A tryptophan on one helix of DNA polymerase III subunit chi, here from Rhodocyclales, is the most distinctive feature of the site this design addressed. Around it lie loops bearing prolines, a phenylalanine and several charged side chains. The binder was a 70-residue miniprotein. All structures and binding effects described here were computed, and none has been tested by experiment.

Target sequence: MTEVNCYHDQPDRLTQAVRLAALAWERRKPITFFIPDPARAEAFDKALWANDPLSFIPHCHSNSAEADRTLIIITDNLDVVQQDELLVNLADEVPAGFARYQRLFEIVTRHDDDKATARERMAFYKDRGYPITYRKSN

Starting binder: NIKKIKIKIYKILLKIFKKELKIVRKIIKKLKKRGKKSDKKLLKIADDIELSSIQGIRGSEWHIKELKNQ

In the starting model, the binder's first helix met a target loop, with Y10 hydrogen bonding to the backbone of the target's P53, and L13 and F17 resting on its F56. The second helix ran from the target's E66 and R69, past its P58, to the tryptophan, W49. Each mutant was built from the best design so far, called the baseline, and compared with it. All substitutions were in the binder.

## H63K

The H63K mutant was expected to be a weaker binder than the starting design, and was set aside. Histidine, late in the second helix, had hydrogen bonded to the backbone of the target's W49. Lysine kept that bond, added one to the backbone of the target's D52 and lay against its F56. These additions do not explain the decline, though a compact ring may suit the spot better than a flexible, charged chain.

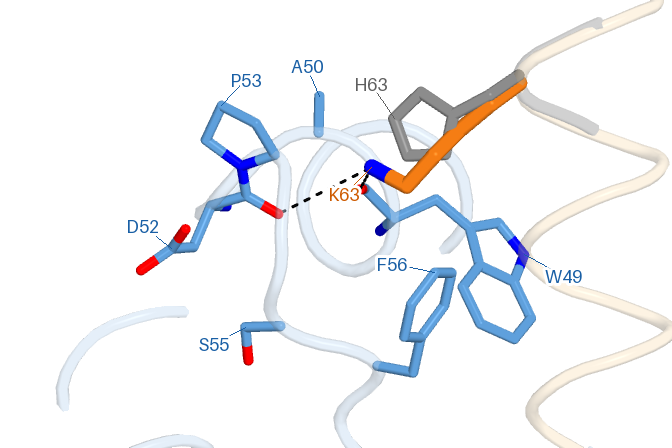
H63K near the target's W49, D52 and F56, with the old side chain in gray, the new one in orange and target residues in blue. Each close-up shows one of several predicted models, with close polar atoms joined by dashes; the text follows the consensus of the predictions, so the two can differ.

## Q55A

With Q55A, the design was expected to bind more strongly, and it became the baseline. Both glutamine and alanine, midway along the second helix, sat against the target's P58. A proline ring offers a nonpolar surface, so a methyl group plausibly covered it without the cost of confining a long polar side chain. Alanine also favors helices.

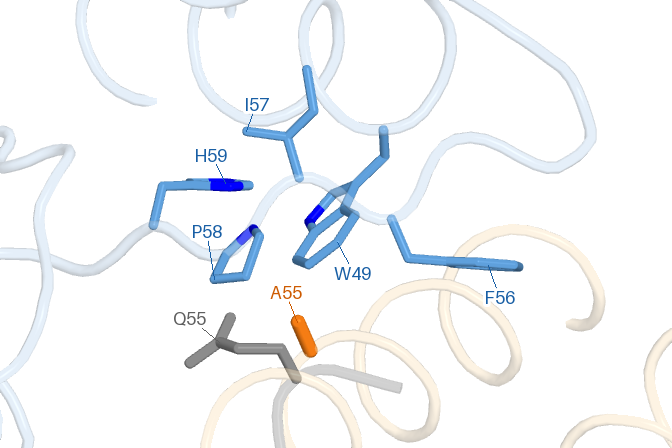
Q55A beside the target's W49, F56 and P58.

## D47S

D47S left predicted binding about the same and was not kept. The aspartate, on the second helix, had only grazed the target's R69, whereas serine hydrogen bonded to it. An exposed hydrogen bond competes with water, which may be why this one added little.

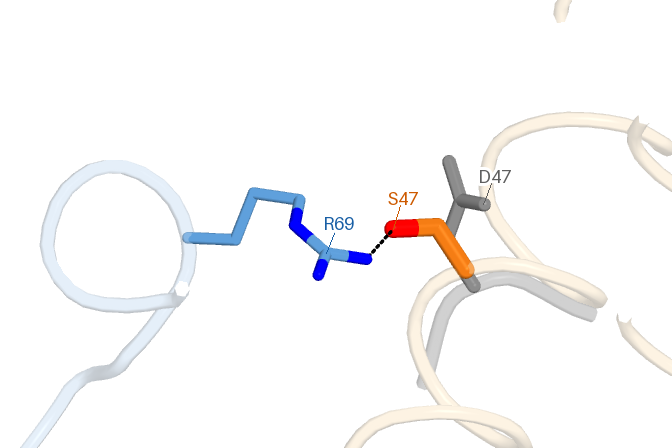
D47S next to the target's R69.

## K68E

Reversing a charge with K68E made no real difference to expected binding, so the baseline stood. Neither side chain, near the binder's C terminus, made lasting contact with the target.

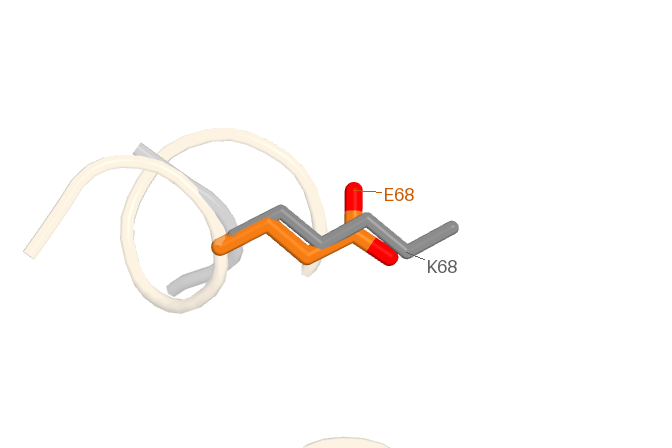
K68E, with no target residue close enough to be drawn.

## Y10D and D47H

Combining Y10D with D47H gave what was expected to be a far weaker binder, and both were dropped. Aspartate at 10 lost tyrosine's hydrogen bond to the target's P53 backbone, and the binder's L13 came off the target's F56. Histidine at 47 stacked against and hydrogen bonded to the target's R69, and the binder's A55 and H63 picked up contacts too. A loosened first helix is a plausible cause, although the two substitutions were not separated.

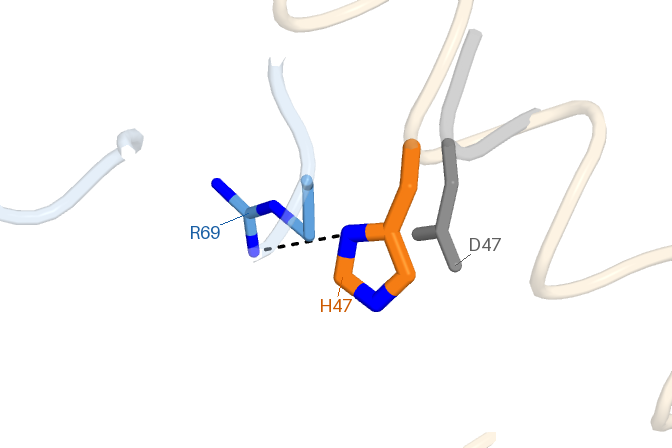
D47H beside the target's R69.

## S52I and W62K

The mutant carrying S52I and W62K was expected to bind far more weakly and was discarded. No reliable bound arrangement emerged, so its contacts could not be read. In the baseline, S52 had skimmed the target's W25 and P58, while W62 had covered its K46, W49 and A50. Lysine would trade a broad ring for a positive charge near the target's K46, but the isoleucine could also have contributed.

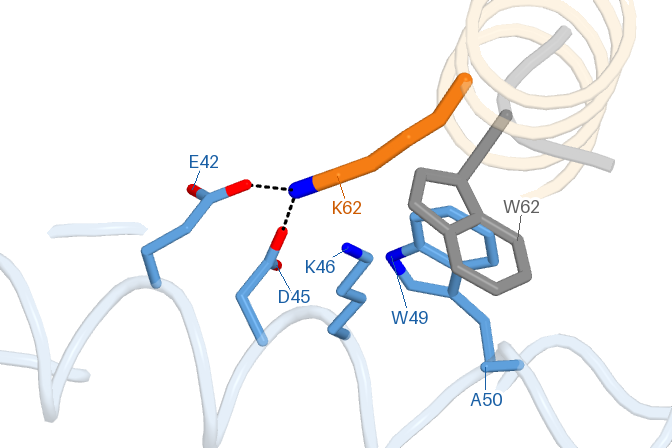
W62K with the target's K46, W49 and A50.

## L13I

For L13I, the prediction was essentially unchanged binding, and leucine stayed. Either residue on the first helix leaned on the target's F56, suggesting that this contact accepts both nonpolar shapes. Elsewhere, the binder's D47 formed a salt bridge with the target's R69, to no evident benefit.

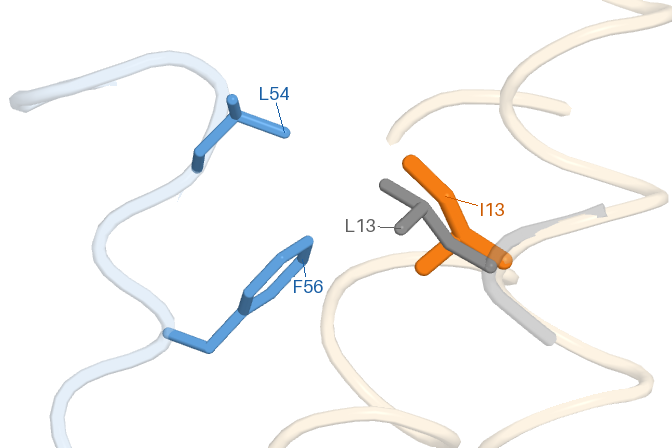
L13I near the target's L54 and F56.

## Y10L and S52T

Y10L together with S52T was expected to make a much weaker binder, and neither was retained. Threonine at 52 settled against the target's W25, which serine had hardly reached. Leucine at 10, with no hydroxyl to offer the target's P53 backbone, made no stable contact. This pairing hinted that being nonpolar was not enough to stand in for tyrosine.

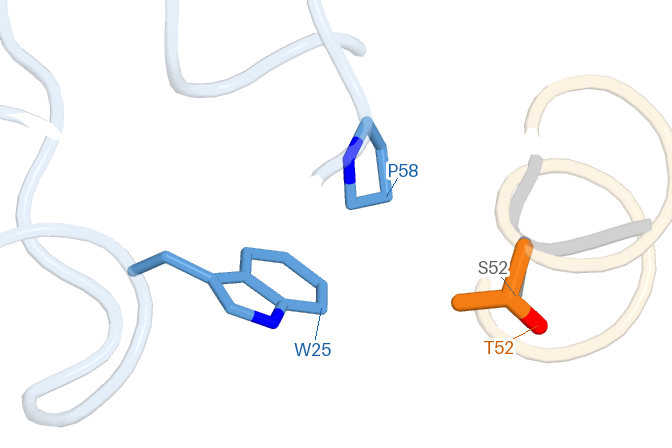
S52T near the target's W25 and P58.

## H63D

On its own, H63D sharply weakened predicted binding and was rejected. The model could no longer place the binder with confidence. Histidine had bonded to the backbone of the target's W49, probably by donating a hydrogen to the carbonyl. A charged aspartate cannot do that, and it would sit near the target's acidic D52. With lysine also unfavorable, histidine's particular shape and chemistry seemed to matter.

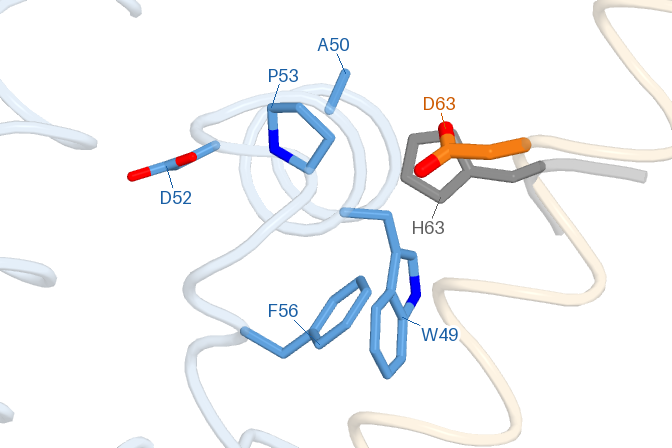
H63D among the target's W49, D52 and F56.

## Y10D and W62F

A far weaker binder was expected from Y10D plus W62F, so the baseline remained. The complex was too uncertain to assign new contacts. Aspartate removed the tyrosine that had reached the target's P53, and phenylalanine shrank the ring that had spanned its K46, W49 and A50. This mutant alone could not apportion the loss.

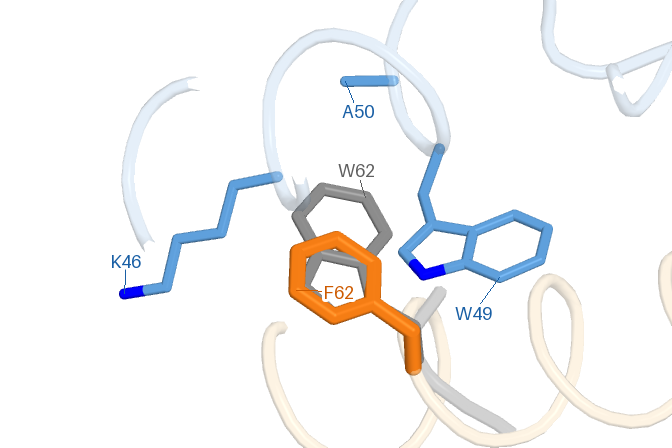
W62F alongside the target's K46, W49 and A50.

## L51V and S52R

The neighboring substitutions L51V and S52R were expected to give a stronger binder, and both entered the baseline. Leucine at 51 had lain on the target's E66 and R69, while valine lay on its P58 and R69. Arginine at 52 extended across the target's W25, as its long chain and flat tip are suited to do, despite coming near the like-charged R28.

Other binder residues gained contacts as well: Y10 with the target's F56, D47 with its R69, and A55 with its W49. The pair may have let the helices seat more closely, though this mutant did not show how the credit divided.

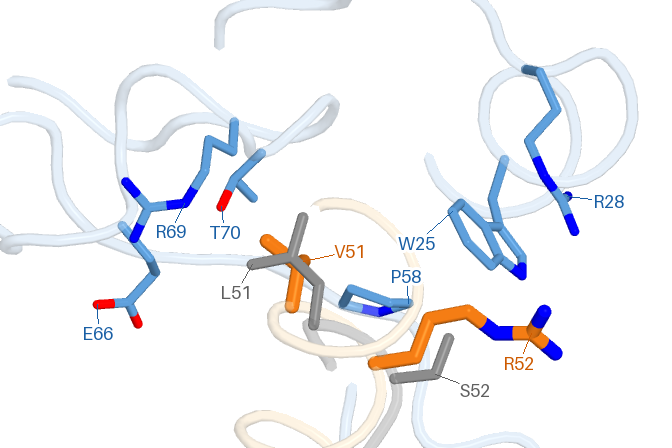
L51V and S52R with the target's W25, R28, P58, E66 and R69.

## V51L and W62F

Restoring leucine with V51L while adding W62F lowered expected binding, and the pair was not adopted. Phenylalanine kept tryptophan's contacts with the target's K46, W49 and A50. Leucine shifted from the target's P58 back to its E66, while the binder's R52 left the target's W25 and its I54 left E66. The disturbance clustered around position 51, hinting that leucine fitted less well.

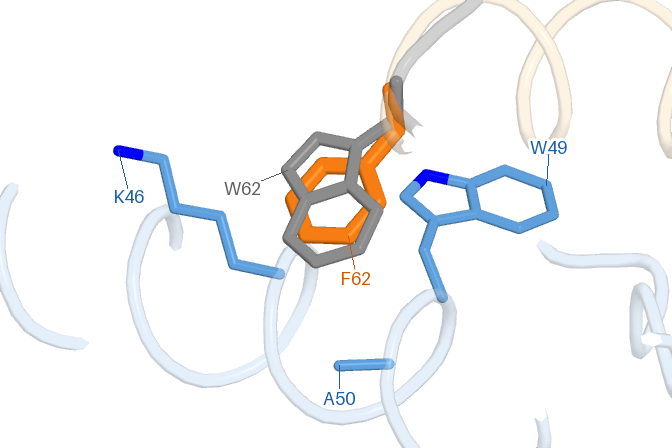
W62F facing the target's K46, W49 and A50.

## R52I and R58M

With R52I and R58M, the design was expected to be a far weaker binder and went no further. Isoleucine at 52 still touched the target's W25 and removed the like charge near its R28. In this baseline, the binder's R58 had formed a salt bridge with the target's D45, hydrogen bonded to its H59 backbone and lain along its W49. Methionine preserved only the last of these. The missing polar interactions offer the readiest explanation, though a cost from isoleucine cannot be excluded.

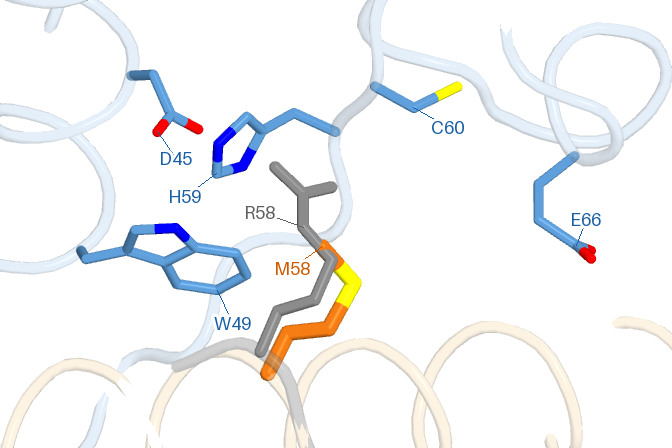
R58M near the target's D45, W49 and H59.

## F17H and E50L

Predicted binding fell with F17H and E50L, leaving the baseline in place. The more polar histidine at 17 lost hold of the target's F56, as did the binder's L13. On the second helix, leucine at 50 touched the target's R69 but could not reproduce glutamate's salt bridge, although the binder's D47 formed one instead. Either change could have been responsible.

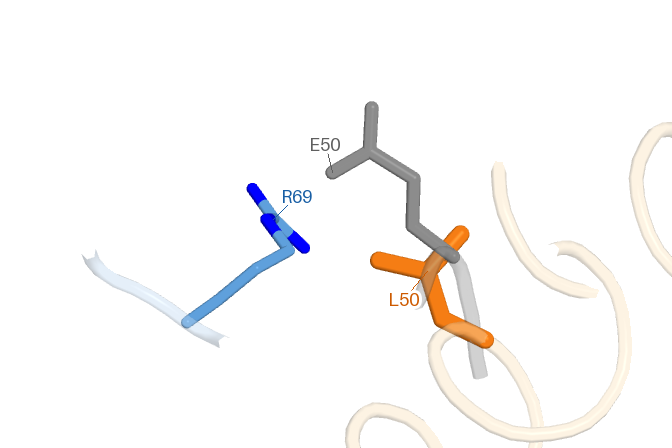
E50L beside the target's R69.

## V51D and H63T

The V51D and H63T mutant was expected to bind much more weakly and was abandoned. Aspartate at 51 gave up valine's nonpolar contacts for a salt bridge with the target's R69, and the binder's D48 gained another with the target's R28. Threonine at 63 lost the bond to the target's W49 backbone and merely brushed its F56. The binder's L13, D47 and I54 also lost packing. The new charge pairs apparently did not make up for the poorer fit.

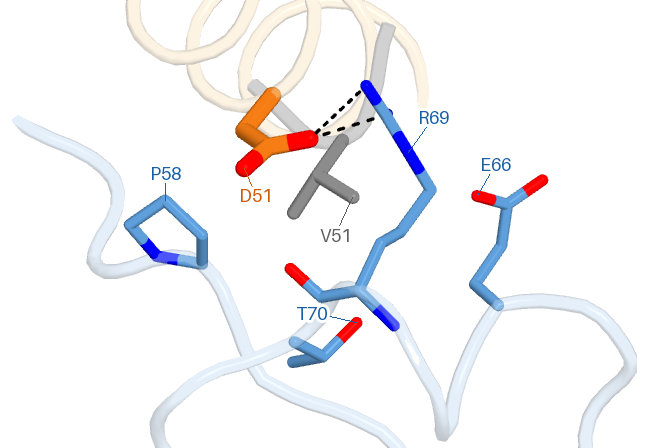
V51D among the target's P58, E66 and R69.

## Y10L and G56R

Pairing Y10L with G56R produced a design expected to be far weaker, which was not pursued. Arginine at 56, on the second helix, lay against the target's F56, where glycine had scarcely made contact. Leucine at 10 lost both of tyrosine's target partners, P53 and F56, and the binder's L13 and F17 also left F56. The missing tyrosine, crowding by arginine, or both could have dislodged the first helix. Small gains at the binder's D47 and H63 did not compensate.

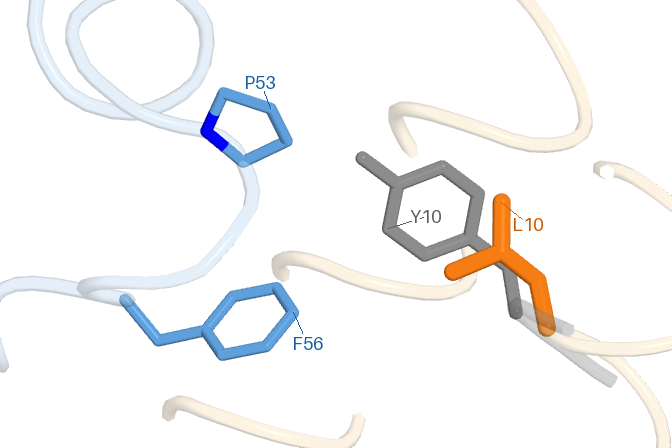
Y10L near the target's P53 and F56.

## D47S on the newer baseline

Tried in this setting, D47S was expected to bind about as well as the baseline, which was retained. Aspartate had rested on the target's R69, and serine only just reached it. As before, the exact contact at this position seemed to matter little.

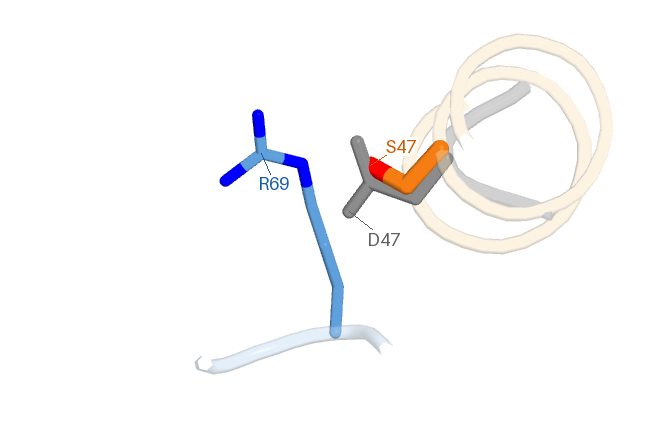
D47S with the target's R69.

## D47A and S60L

Expected binding dropped steeply with D47A and S60L, and neither was carried forward. Alanine at 47 made only glancing contact with the target's R69. Leucine at 60, on the second helix, pressed on the target's F56, which serine had grazed. Meanwhile the binder's Y10 lost the target's P53 and F56, and its L13 lost F56. Since serine at 47 had been tolerated, the likelier cause was the bulky leucine displacing the first helix.

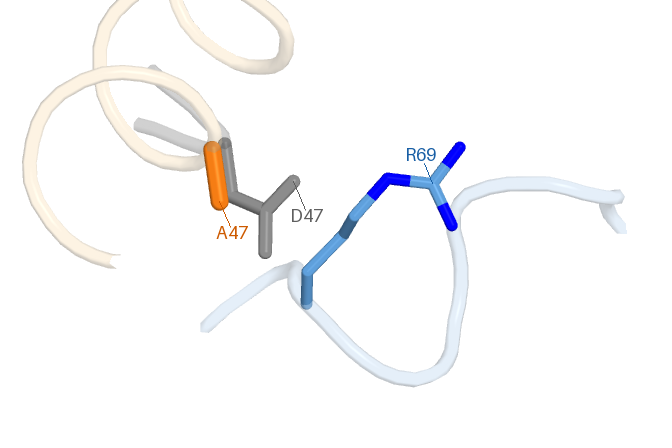
D47A next to the target's R69.

## W62F

By itself, W62F left the binding estimate about level, and tryptophan was kept. Both rings covered the target's K46, W49 and A50, so the smaller aromatic appeared sufficient. That pointed to Y10D and V51L as the likelier liabilities in the earlier pairs containing W62F.

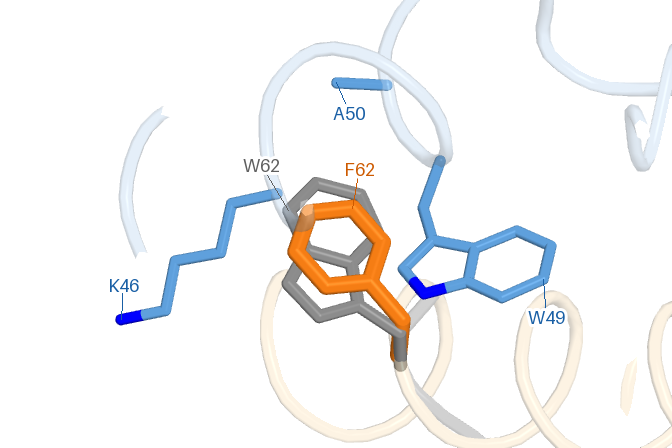
W62F against the target's K46, W49 and A50.

## The final design

The best design carried L51V, S52R and Q55A. It was expected to be a far stronger binder than the starting design, and its interface was modeled with confidence.

Final binder: NIKKIKIKIYKILLKIFKKELKIVRKIIKKLKKRGKKSDKKLLKIADDIEVRSIAGIRGSEWHIKELKNQ

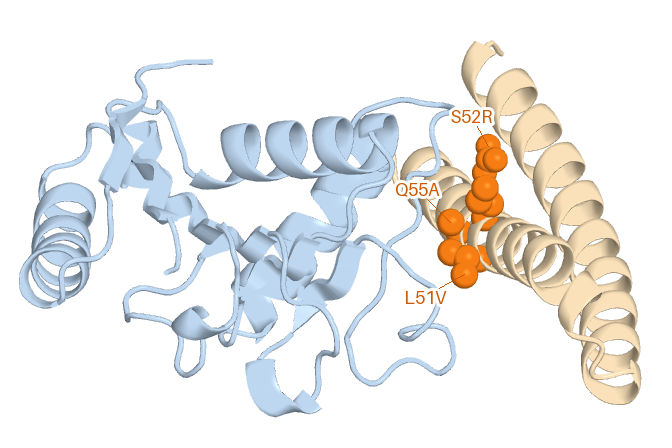
The whole final complex, with the target in pale blue, the binder in pale orange and the side chains that differ from the start as orange spheres.

## What this target wants

Around the target's W49, the predictions favored an aromatic ring at binder position 62, either tryptophan or phenylalanine, and histidine at 63 to bond to the backbone. They also favored keeping arginine at 58, which reached the target's D45 and H59. Over the target's P58, compact nonpolar residues did best, alanine at 55 and valine at 51, with the valine accompanied by arginine at 52 lying on the target's W25.

At the target's P53 and F56, the preferred arrangement was tyrosine at binder position 10, leucine or isoleucine at 13, and phenylalanine at 17. Every mutant lacking the tyrosine was predicted to bind far more weakly, though each carried a second substitution. Glutamate at 50 paired with the target's R69, while positions 47 and 68 tolerated some change.

The predictions argued against lysine or aspartate at 63 and, less directly, against aspartate at 51 or bulky side chains at 56 and 60, which may crowd the first helix off the target's F56. Added hydrogen bonds and salt bridges did not reliably help, and the favored designs were those that kept both helices closely fitted to the target.